# Reshaping a minibinder against the CID domain of C337.03

The starting design was a 66-residue minibinder with three helices and no reliably predicted position on its target, the CID domain of UPF0400 protein C337.03 from Schizosaccharomyces pombe. All structures and binding outcomes here were computed, and none came from an experiment.

Target sequence: MALTPDTVSSKLATLNETQESITGIAHWVMFHKRYADEIVQIWLEALYESSSNKKLLLLYLLNEVVQQSRVKKISEYIDAVSPYVVNSVADAYASVPASIKTKIKYVFDVWCQRGIFSKEILLSLQERFNNAE

Starting binder: QSFYYEVNSPEYKERKAEFLKLLEKMPELKEDFLEFIEEAEKEGDTKGLNAMFDIFMEELKELLNQ

Modelled complex:
């Protein structure tokens, strides 16, 4: 099955708040792990361009993918997103209303509890969140 | 609390069988999907697999109609 940027963008656009949507698309993303670098770049663009509610859904998607990756001991997505996650998540956090900021902090707290990203990344994100309010 | 869709449930087995039947029309993808499904089943991740079946069945049907 050939994977194109338009197919990836289309899948991300279909995200909704249901557990079925987020877990299903996360599994779809995980199936295509050989394209992790490309998928992460499209996810970064979508995160920047989307509304506040969609930014949250995109972060829920990333959270599901990285947590499943840790459980399954695969590294493609964590490695692909790690160089960008501080700036991208911090910029998204700064751009959203307080109610959504609170939900993003919950996801971040889970990442800290489970050691999803390096300590340097997590400390940098915490400082960026503090500076944004 | 974990809510996993059991591997042995009739609903799951029916969905998996439907997916595999469609996948037989696309044999070049079969091994990759079987490996992915087997790995997720070992972890009891049948709810995620059901949601994935919906997404991929839609894609496979579109490919076969082209």
């Amino acid at each position: 099955m050939a994977l194109t940027p338009d197919t990836v963008s289309s899948k991300l656009a279909t995200l909704n708040e249901t557990q079925e949507s987020i877990t299903g698309i996360a599994h779809w993303v995980m199936f295509h792990k050989r394209y992790a670098d490309e998928i992460v770049q499209i996810w970064l663009e979508a995160l920047y361009e989307s509304s506040s509610n969609k930014k949250l859904l995109l972060l829920y998607l990333l959270n599901e993918v990285v947590q499943q990756s840790r459980v399954k001991k695969i590294s493609e997505y964590i490695d692909a997103v790690s160089p960008y996650v501080v700036n991208s998540v911090a910029d998204a956090y700064a751009s959203v209303p307080a109610s959504i900021k609170t939900k993003i902090k919950y996801v971040f707290d889970v990442w800290c509890q489970r050691g999803i990203f390096s300590k340097e990344i997590l400390l940098s994100l915490q400082e960026r969140f503090n500076n944004a309010e | 609390q974990s809510f996993y869709y059991e591997v042995n449930s009739p609903e799951y087995k029916e969905r998996k069988a439907e997916f595999l039947k469609l996948l037989e029309k696309m044999p070049e993808l079969k091994e990759d999907f079987l490996e992915f499904i087997e790995e997720a089943e070992k972890e009891g991740d049948t709810k995620g697999l059901n949601a994935m079946f919906d997404i991929f069945m839609e894609e496979l049907k579109e490919l076969l109609n082209q």

Each mutant was built from the best design so far, called the incumbent, and compared with it. All replacements were in the binder.

## p.Phe36Tyr, p.Ala40Asn and p.Met52Phe

Phe36 and Ala40 in helix 2 became tyrosine and asparagine, and Met52 in helix 3 became phenylalanine. The old residues had no assignable contacts. The predicted outcome was a large gain in binding, and this mutant became the incumbent.

Tyr36 laid its ring against target His27, Met30 and Phe31 and hydrogen-bonded to Lys72 and His27, including the histidine's backbone. Asn40 also bonded to target Lys72, while Phe52 rested on target His27 and Phe31. Aromatic packing bordered by directional polar bonds probably fixed the orientation, although no single replacement could be credited.

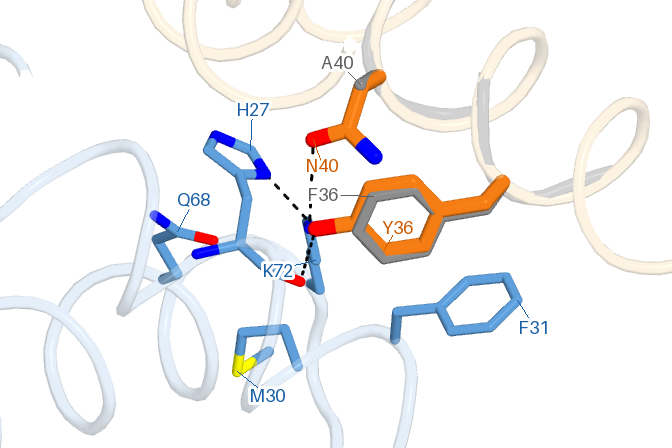
p.Phe36Tyr and p.Ala40Asn, with old side chains in gray, new ones in orange, and target His27, Met30, Phe31, Gln68 and Lys72 in blue. The close-ups each come from a single predicted structure, whose polar contacts are dashed; some don't hold up in repeat predictions, and the text doesn't count them.

## p.Glu6Gly, p.Phe33Leu and p.Lys61Arg

Phe33 in helix 2, which lay against target Phe31, became leucine. Loop residue Glu6 and helix 3 residue Lys61, neither in lasting contact with the target, became glycine and arginine. The changes seemed to do nothing for predicted binding, and the incumbent stayed.

Leu33 still met target Phe31, suggesting that another hydrophobic side chain could serve there. Binder Asp32 and Glu43 gained salt bridges to target Arg34 and Lys72, perhaps offsetting the bond that Tyr36 lost to that lysine.

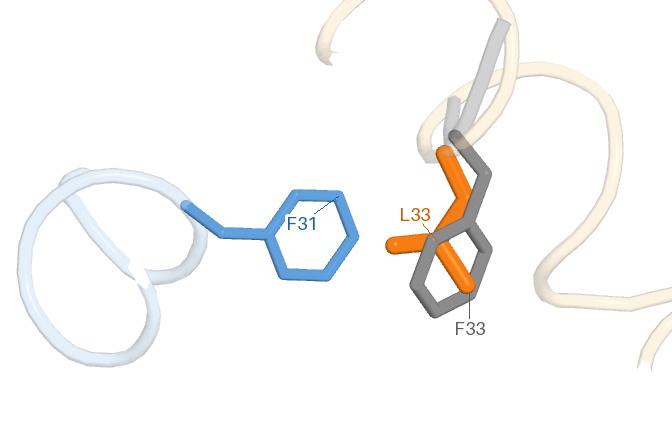
p.Phe33Leu beside target Phe31.

## p.Phe33Ser, p.Tyr36Leu and p.Glu43Asp

These replacements ran along helix 2, where Phe33 touched target Phe31, Tyr36 bridged target His27 and Lys72, and Glu43 leaned on the same lysine. Predicted affinity was greatly diminished versus the incumbent.

The mutant had no dependable placement. Losing two aromatic rings and the tyrosine's hydrogen bonds probably left this helix too little grip.

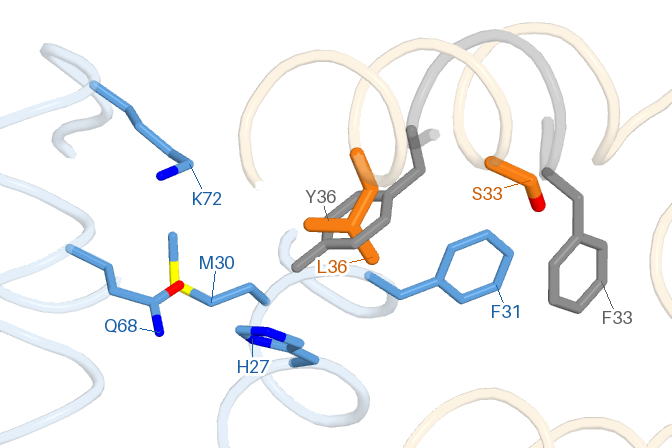
p.Tyr36Leu and p.Phe33Ser with target His27, Met30, Phe31 and Lys72.

## p.Asp45Asn, p.Gly48Ser and p.Ile55Thr

Loop residue Asp45 had hydrogen-bonded to target His27. In helix 3, Gly48 grazed target Thr23 and His27, and Ile55 covered target Gly24, Ile25 and Trp28. The computed outcome of replacing them was a loss of binding.

Asn45 made only glancing contacts, although Ser48 gained a backbone hydrogen bond to target His27. Thr55 bonded to the backbone of target Gly24 but no longer reached Ile25. Binder Tyr36 and Glu59 lost their bonds to the target's His27 backbone and Trp28, respectively. The new polar contacts, including a salt bridge from Lys47 to target Glu64, apparently did not repay these losses.

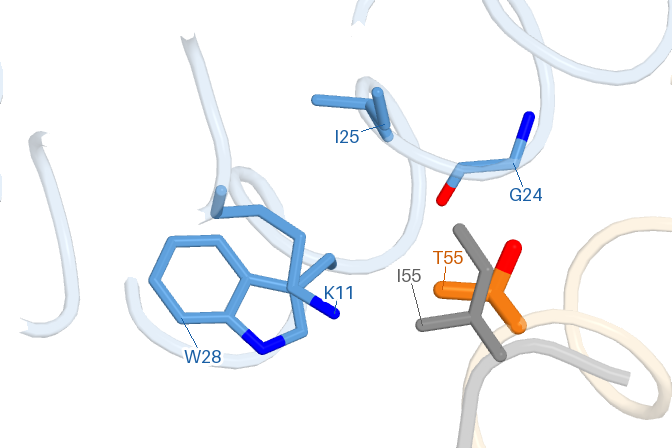
p.Ile55Thr among target Lys11, Gly24, Ile25 and Trp28.

## p.Tyr36Met, p.Ile55Glu and p.Phe56Leu

Methionine replaced Tyr36, the partner of target His27 and Lys72. In helix 3, glutamate replaced Ile55 beside target Trp28, and leucine replaced Phe56, which spanned target Trp28 and Phe31. The changes seemed to hurt predicted binding badly.

No clear binding mode remained. Besides the loss of two rings, a likely cost was the charge at position 55, since a carboxylate gives up water reluctantly on a largely nonpolar patch.

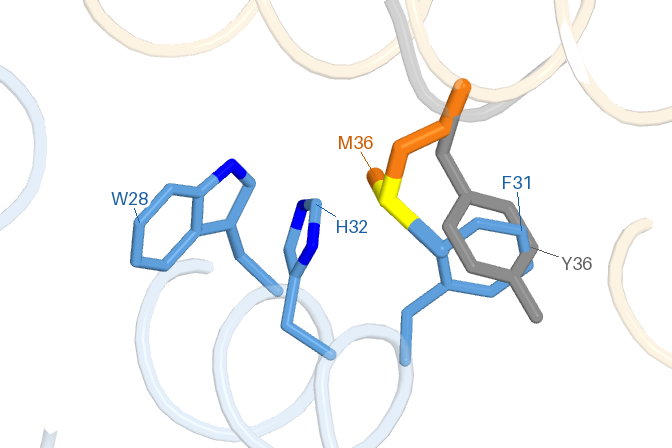
p.Tyr36Met, with the old binder overlaid on the new pose and target Trp28, Phe31 and His32 drawn.

## p.Tyr36Ser, p.Gly48Ser and p.Phe52Trp

Tyr36 shrank while Gly48 and Phe52 grew. All three had bordered target His27, and both rings had touched target Phe31. Modelled affinity fell far below the incumbent's.

The binder's position became uncertain. Serine kept a hydroxyl at position 36 but probably lacked the reach and packing surface of tyrosine, and tryptophan may have crowded position 52.

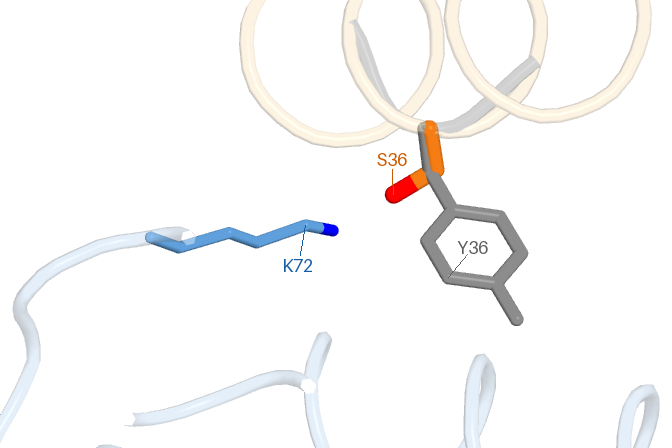
p.Tyr36Ser and target Lys72, with the old binder overlaid on the new pose.

## p.Asp32Phe, p.Phe33Ile and p.Phe52Met

Asp32 and Phe33 in helix 2 and Phe52 in helix 3 had surrounded target Phe31. The predicted outcome of replacing them together was a large loss of binding.

The mutant could not be placed reliably even with Tyr36 present, so the tyrosine alone appeared insufficient. The return to methionine at position 52 may have mattered, but so may either of the other replacements.

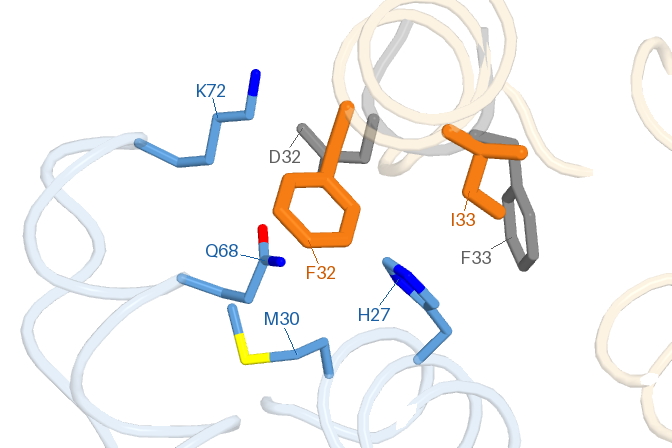
p.Asp32Phe and p.Phe33Ile, with the old binder overlaid on the new pose and target His27, Met30, Gln68 and Lys72 drawn.

## p.Ile55Val

Ile55, in contact with target Gly24, Ile25 and Trp28, was shortened by one carbon. The change seemed to help predicted binding, and this mutant became the incumbent.

Val55 kept target Gly24 and Trp28 and exchanged Ile25 for Lys11, while binder Ala51 came to rest on target Thr23. The smaller side chain may have let helix 3 settle more snugly. Similarly sized threonine had appeared in a losing mutant, hinting that nonpolar character mattered too, though it had not been tried alone.

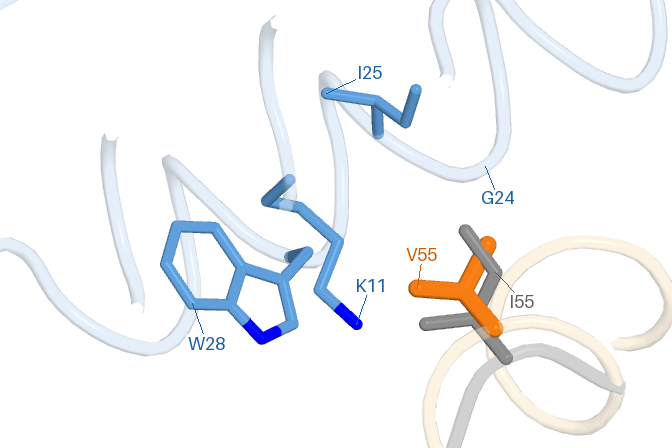
p.Ile55Val among target Lys11, Gly24, Ile25 and Trp28.

## p.Phe33His, p.Asn40Glu and p.Phe56Trp

Before these replacements, Phe33 touched target Phe31, Asn40 bonded to target Lys72, and Phe56 lay against target Met1, Trp28 and Phe31. Predicted affinity was diminished versus the incumbent.

His33 kept its partner, Glu40 formed a salt bridge with target Lys72, and Trp56 reached target His32 instead of Met1. However, Tyr36 lost its packing against target His27 and its bond to Lys72. Individually attractive contacts may thus have come at the expense of the tyrosine's fit.

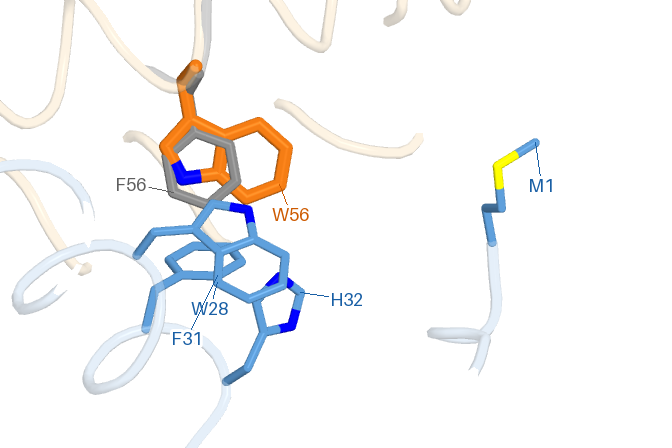
p.Phe56Trp with target Met1, Trp28, Phe31 and His32.

## p.Phe33Met, p.Tyr36Asn and p.Asn40Tyr

Tyr36 and Asn40, both bonded to target Lys72, traded identities, and methionine replaced Phe33 beside target Phe31. The computed outcome was a large loss of binding.

No trustworthy arrangement emerged. A tyrosine one helical turn away apparently could not stand in for the one at position 36, at least in this combination.

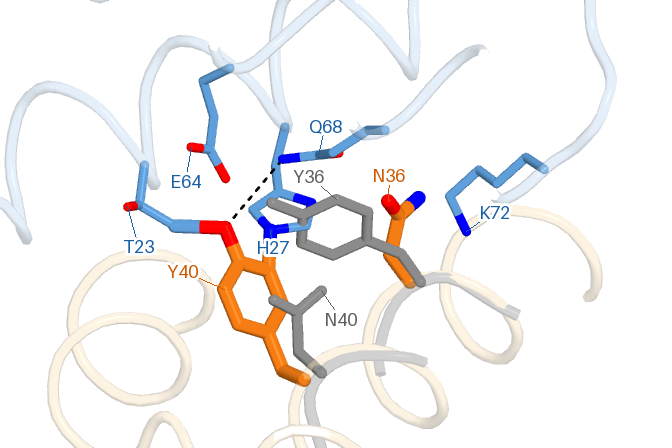
p.Tyr36Asn and p.Asn40Tyr, with the old binder overlaid on the new pose and target Thr23, His27, Glu64, Gln68 and Lys72 drawn.

## p.Tyr36Ile, p.Phe52Ile and p.Phe56Tyr

Tyr36, Phe52 and Phe56 all pressed against target Phe31. The first two became isoleucine and the third gained a hydroxyl. The changes seemed to hurt modelled binding severely.

The new contacts could not be assigned. Short, branched isoleucines were probably poor substitutes for the broad rings that had covered target His27 and Phe31.

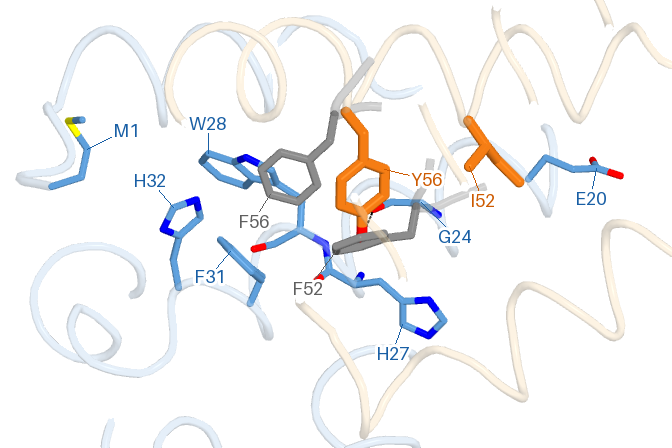
p.Phe56Tyr and p.Phe52Ile with target residues including His27, Trp28 and Phe31.

## p.Glu14Lys, p.Tyr36Phe and p.Ala51Thr

Glu14 in helix 1, which had no regular target partner, reversed its charge. Tyr36, bonded to target His27 and Lys72, lost its hydroxyl, and Ala51, against target Thr23, grew to threonine. Predicted affinity dropped far below the incumbent's.

The mutant found no well-defined seat. The missing hydroxyl was a plausible cause, as was added bulk at position 51.

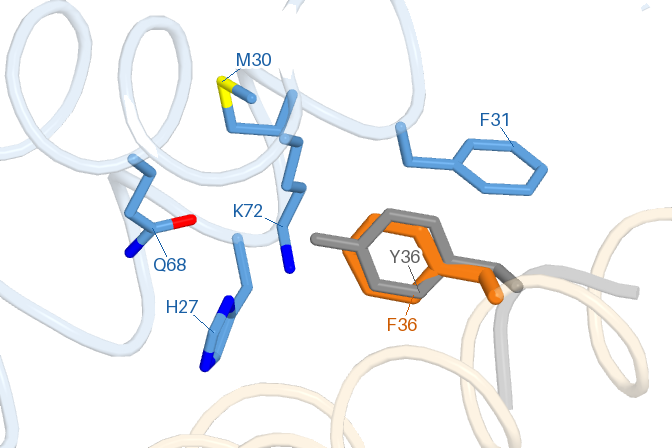
p.Tyr36Phe with target His27, Met30, Phe31, Gln68 and Lys72.

## p.Lys25Glu, p.Tyr36Phe and p.Val55Ile

Tyr36, bridging target His27 and Lys72, again became phenylalanine. Val55, against target Lys11, Gly24 and Trp28, reverted to isoleucine, and Lys25 in helix 1, outside the interface, became glutamate. The predicted outcome was a large loss of binding.

Here the contacts could be read. Phe36 still lay against target His27, Met30 and Phe31 but made no hydrogen bonds, and Ile55 regained target Ile25. Undoing the valine probably cost something, but the two mutants carrying p.Tyr36Phe together suggested that the hydroxyl was important.

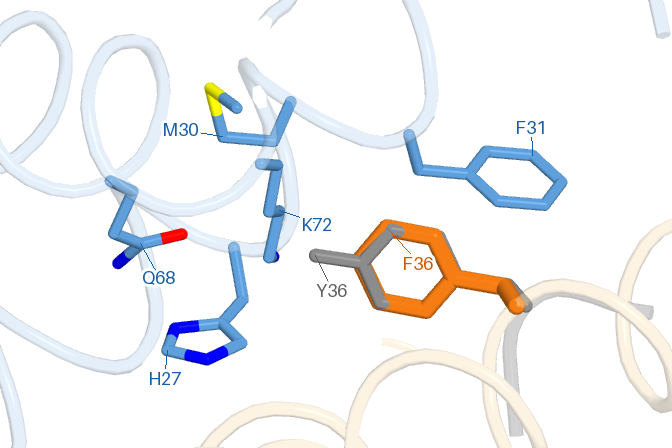
p.Tyr36Phe beside target His27, Met30, Phe31 and Lys72.

## p.Tyr4Asn, p.Glu14Lys and p.Thr46Ala

Tyr4 in a loop, Glu14 in helix 1 and Thr46 in helix 3 had no persistent contact with the target. Replacing them seemed to help predicted binding, and this mutant became the incumbent.

The new residues did not engage the target either, so contacts did not explain the gain. The result did make p.Glu14Lys a less likely cause of the earlier loss in which it had taken part.

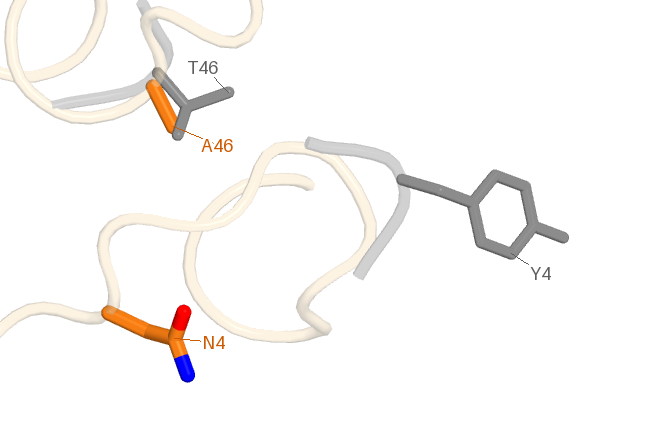
p.Tyr4Asn and p.Thr46Ala, with the old binder overlaid on the new pose and no target residue near enough to draw.

## p.Tyr5His, p.Gly48Tyr and p.Phe56Tyr

Loop residue Tyr5, outside the interface, became histidine. Tyrosines replaced Gly48, which skimmed target Thr23 and His27, and Phe56, which rested on target Trp28 and Phe31. Computed affinity was greatly diminished versus the incumbent.

No convincing complex formed in the model. A large ring at position 48 may have held the helices off the target, and a hydroxyl at position 56 may have suited its nonpolar surroundings poorly.

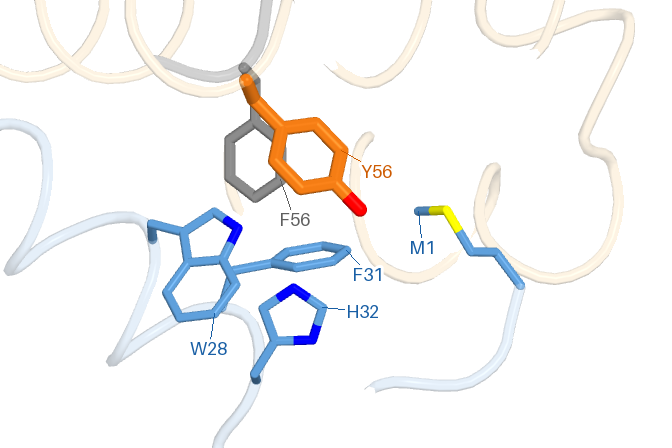
p.Phe56Tyr with target Met1, Trp28, Phe31 and His32.

## p.Lys25Glu

Lys25 in helix 1, with no stable target contact, was now replaced alone. The predicted outcome was no real change in binding, and the incumbent stayed.

Glu25 likewise stayed clear of the target, and a new hydrogen bond from Lys47 to target Gln19 brought no evident benefit. This suggested that the earlier loss involving p.Lys25Glu had come from its companions, p.Tyr36Phe and p.Val55Ile.

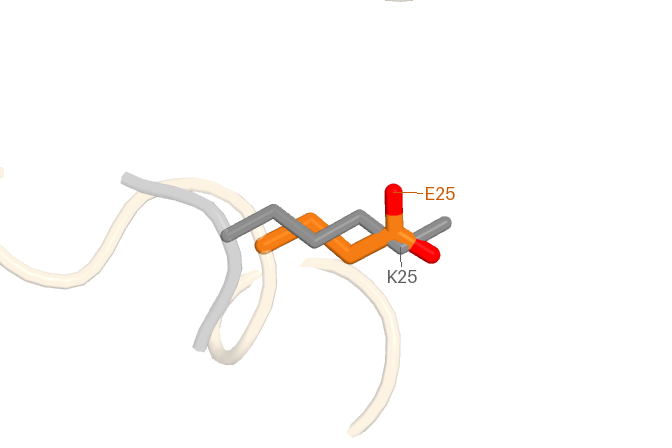
p.Lys25Glu, with no target residue near enough to draw.

## The resulting design

The best design carried p.Tyr4Asn, p.Glu14Lys, p.Phe36Tyr, p.Ala40Asn, p.Thr46Ala, p.Met52Phe and p.Ile55Val. It was predicted to bind far better than the start, with moderate confidence in its interface.

Its sequence: QSFNYEVNSPEYKKRKAEFLKLLEKMPELKEDFLEYIEENEKEGDAKGLNAFFDVFMEELKELLNQ

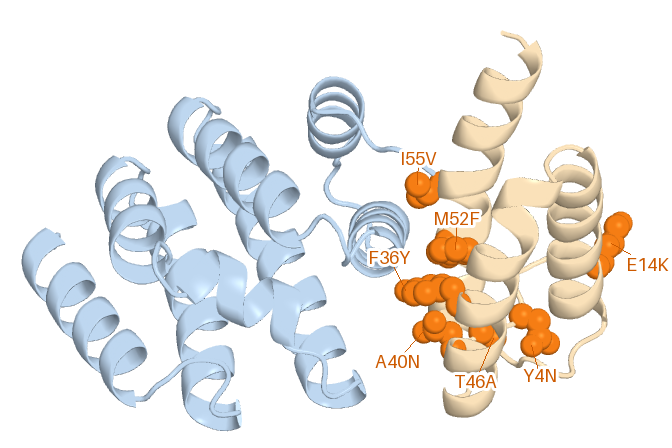
The whole final complex, with the target pale blue, the binder pale orange and side chains that differ from the start as orange spheres.

## What this target wanted from a binder

The predictions favored an aromatic cluster from helices 2 and 3 around target His27, Trp28 and Phe31. Tyrosine appeared central at position 36, supplying both a ring and hydrogen bonds to target His27 and Lys72. Every mutant that replaced it fared far worse, although each carried other replacements too. Phenylalanine was favored at positions 52 and 56, while position 33 accepted phenylalanine or leucine. Small, nonpolar valine at position 55 gave the only gain traced to a single replacement.

Around this core, the favored design kept small residues at positions 48 and 51 and polar partners at the rim: Asn40 for target Lys72, Asp45 for target His27, and Glu59 for target Lys11 and Trp28.

On the evidence of combined replacements, the predictions argued against removing the hydroxyl of Tyr36 or the core rings, enlarging positions 48, 51, 52 or 56, and making position 55 polar or charged. New salt bridges brought no predicted gain in mutants that also disturbed the contacts of Tyr36.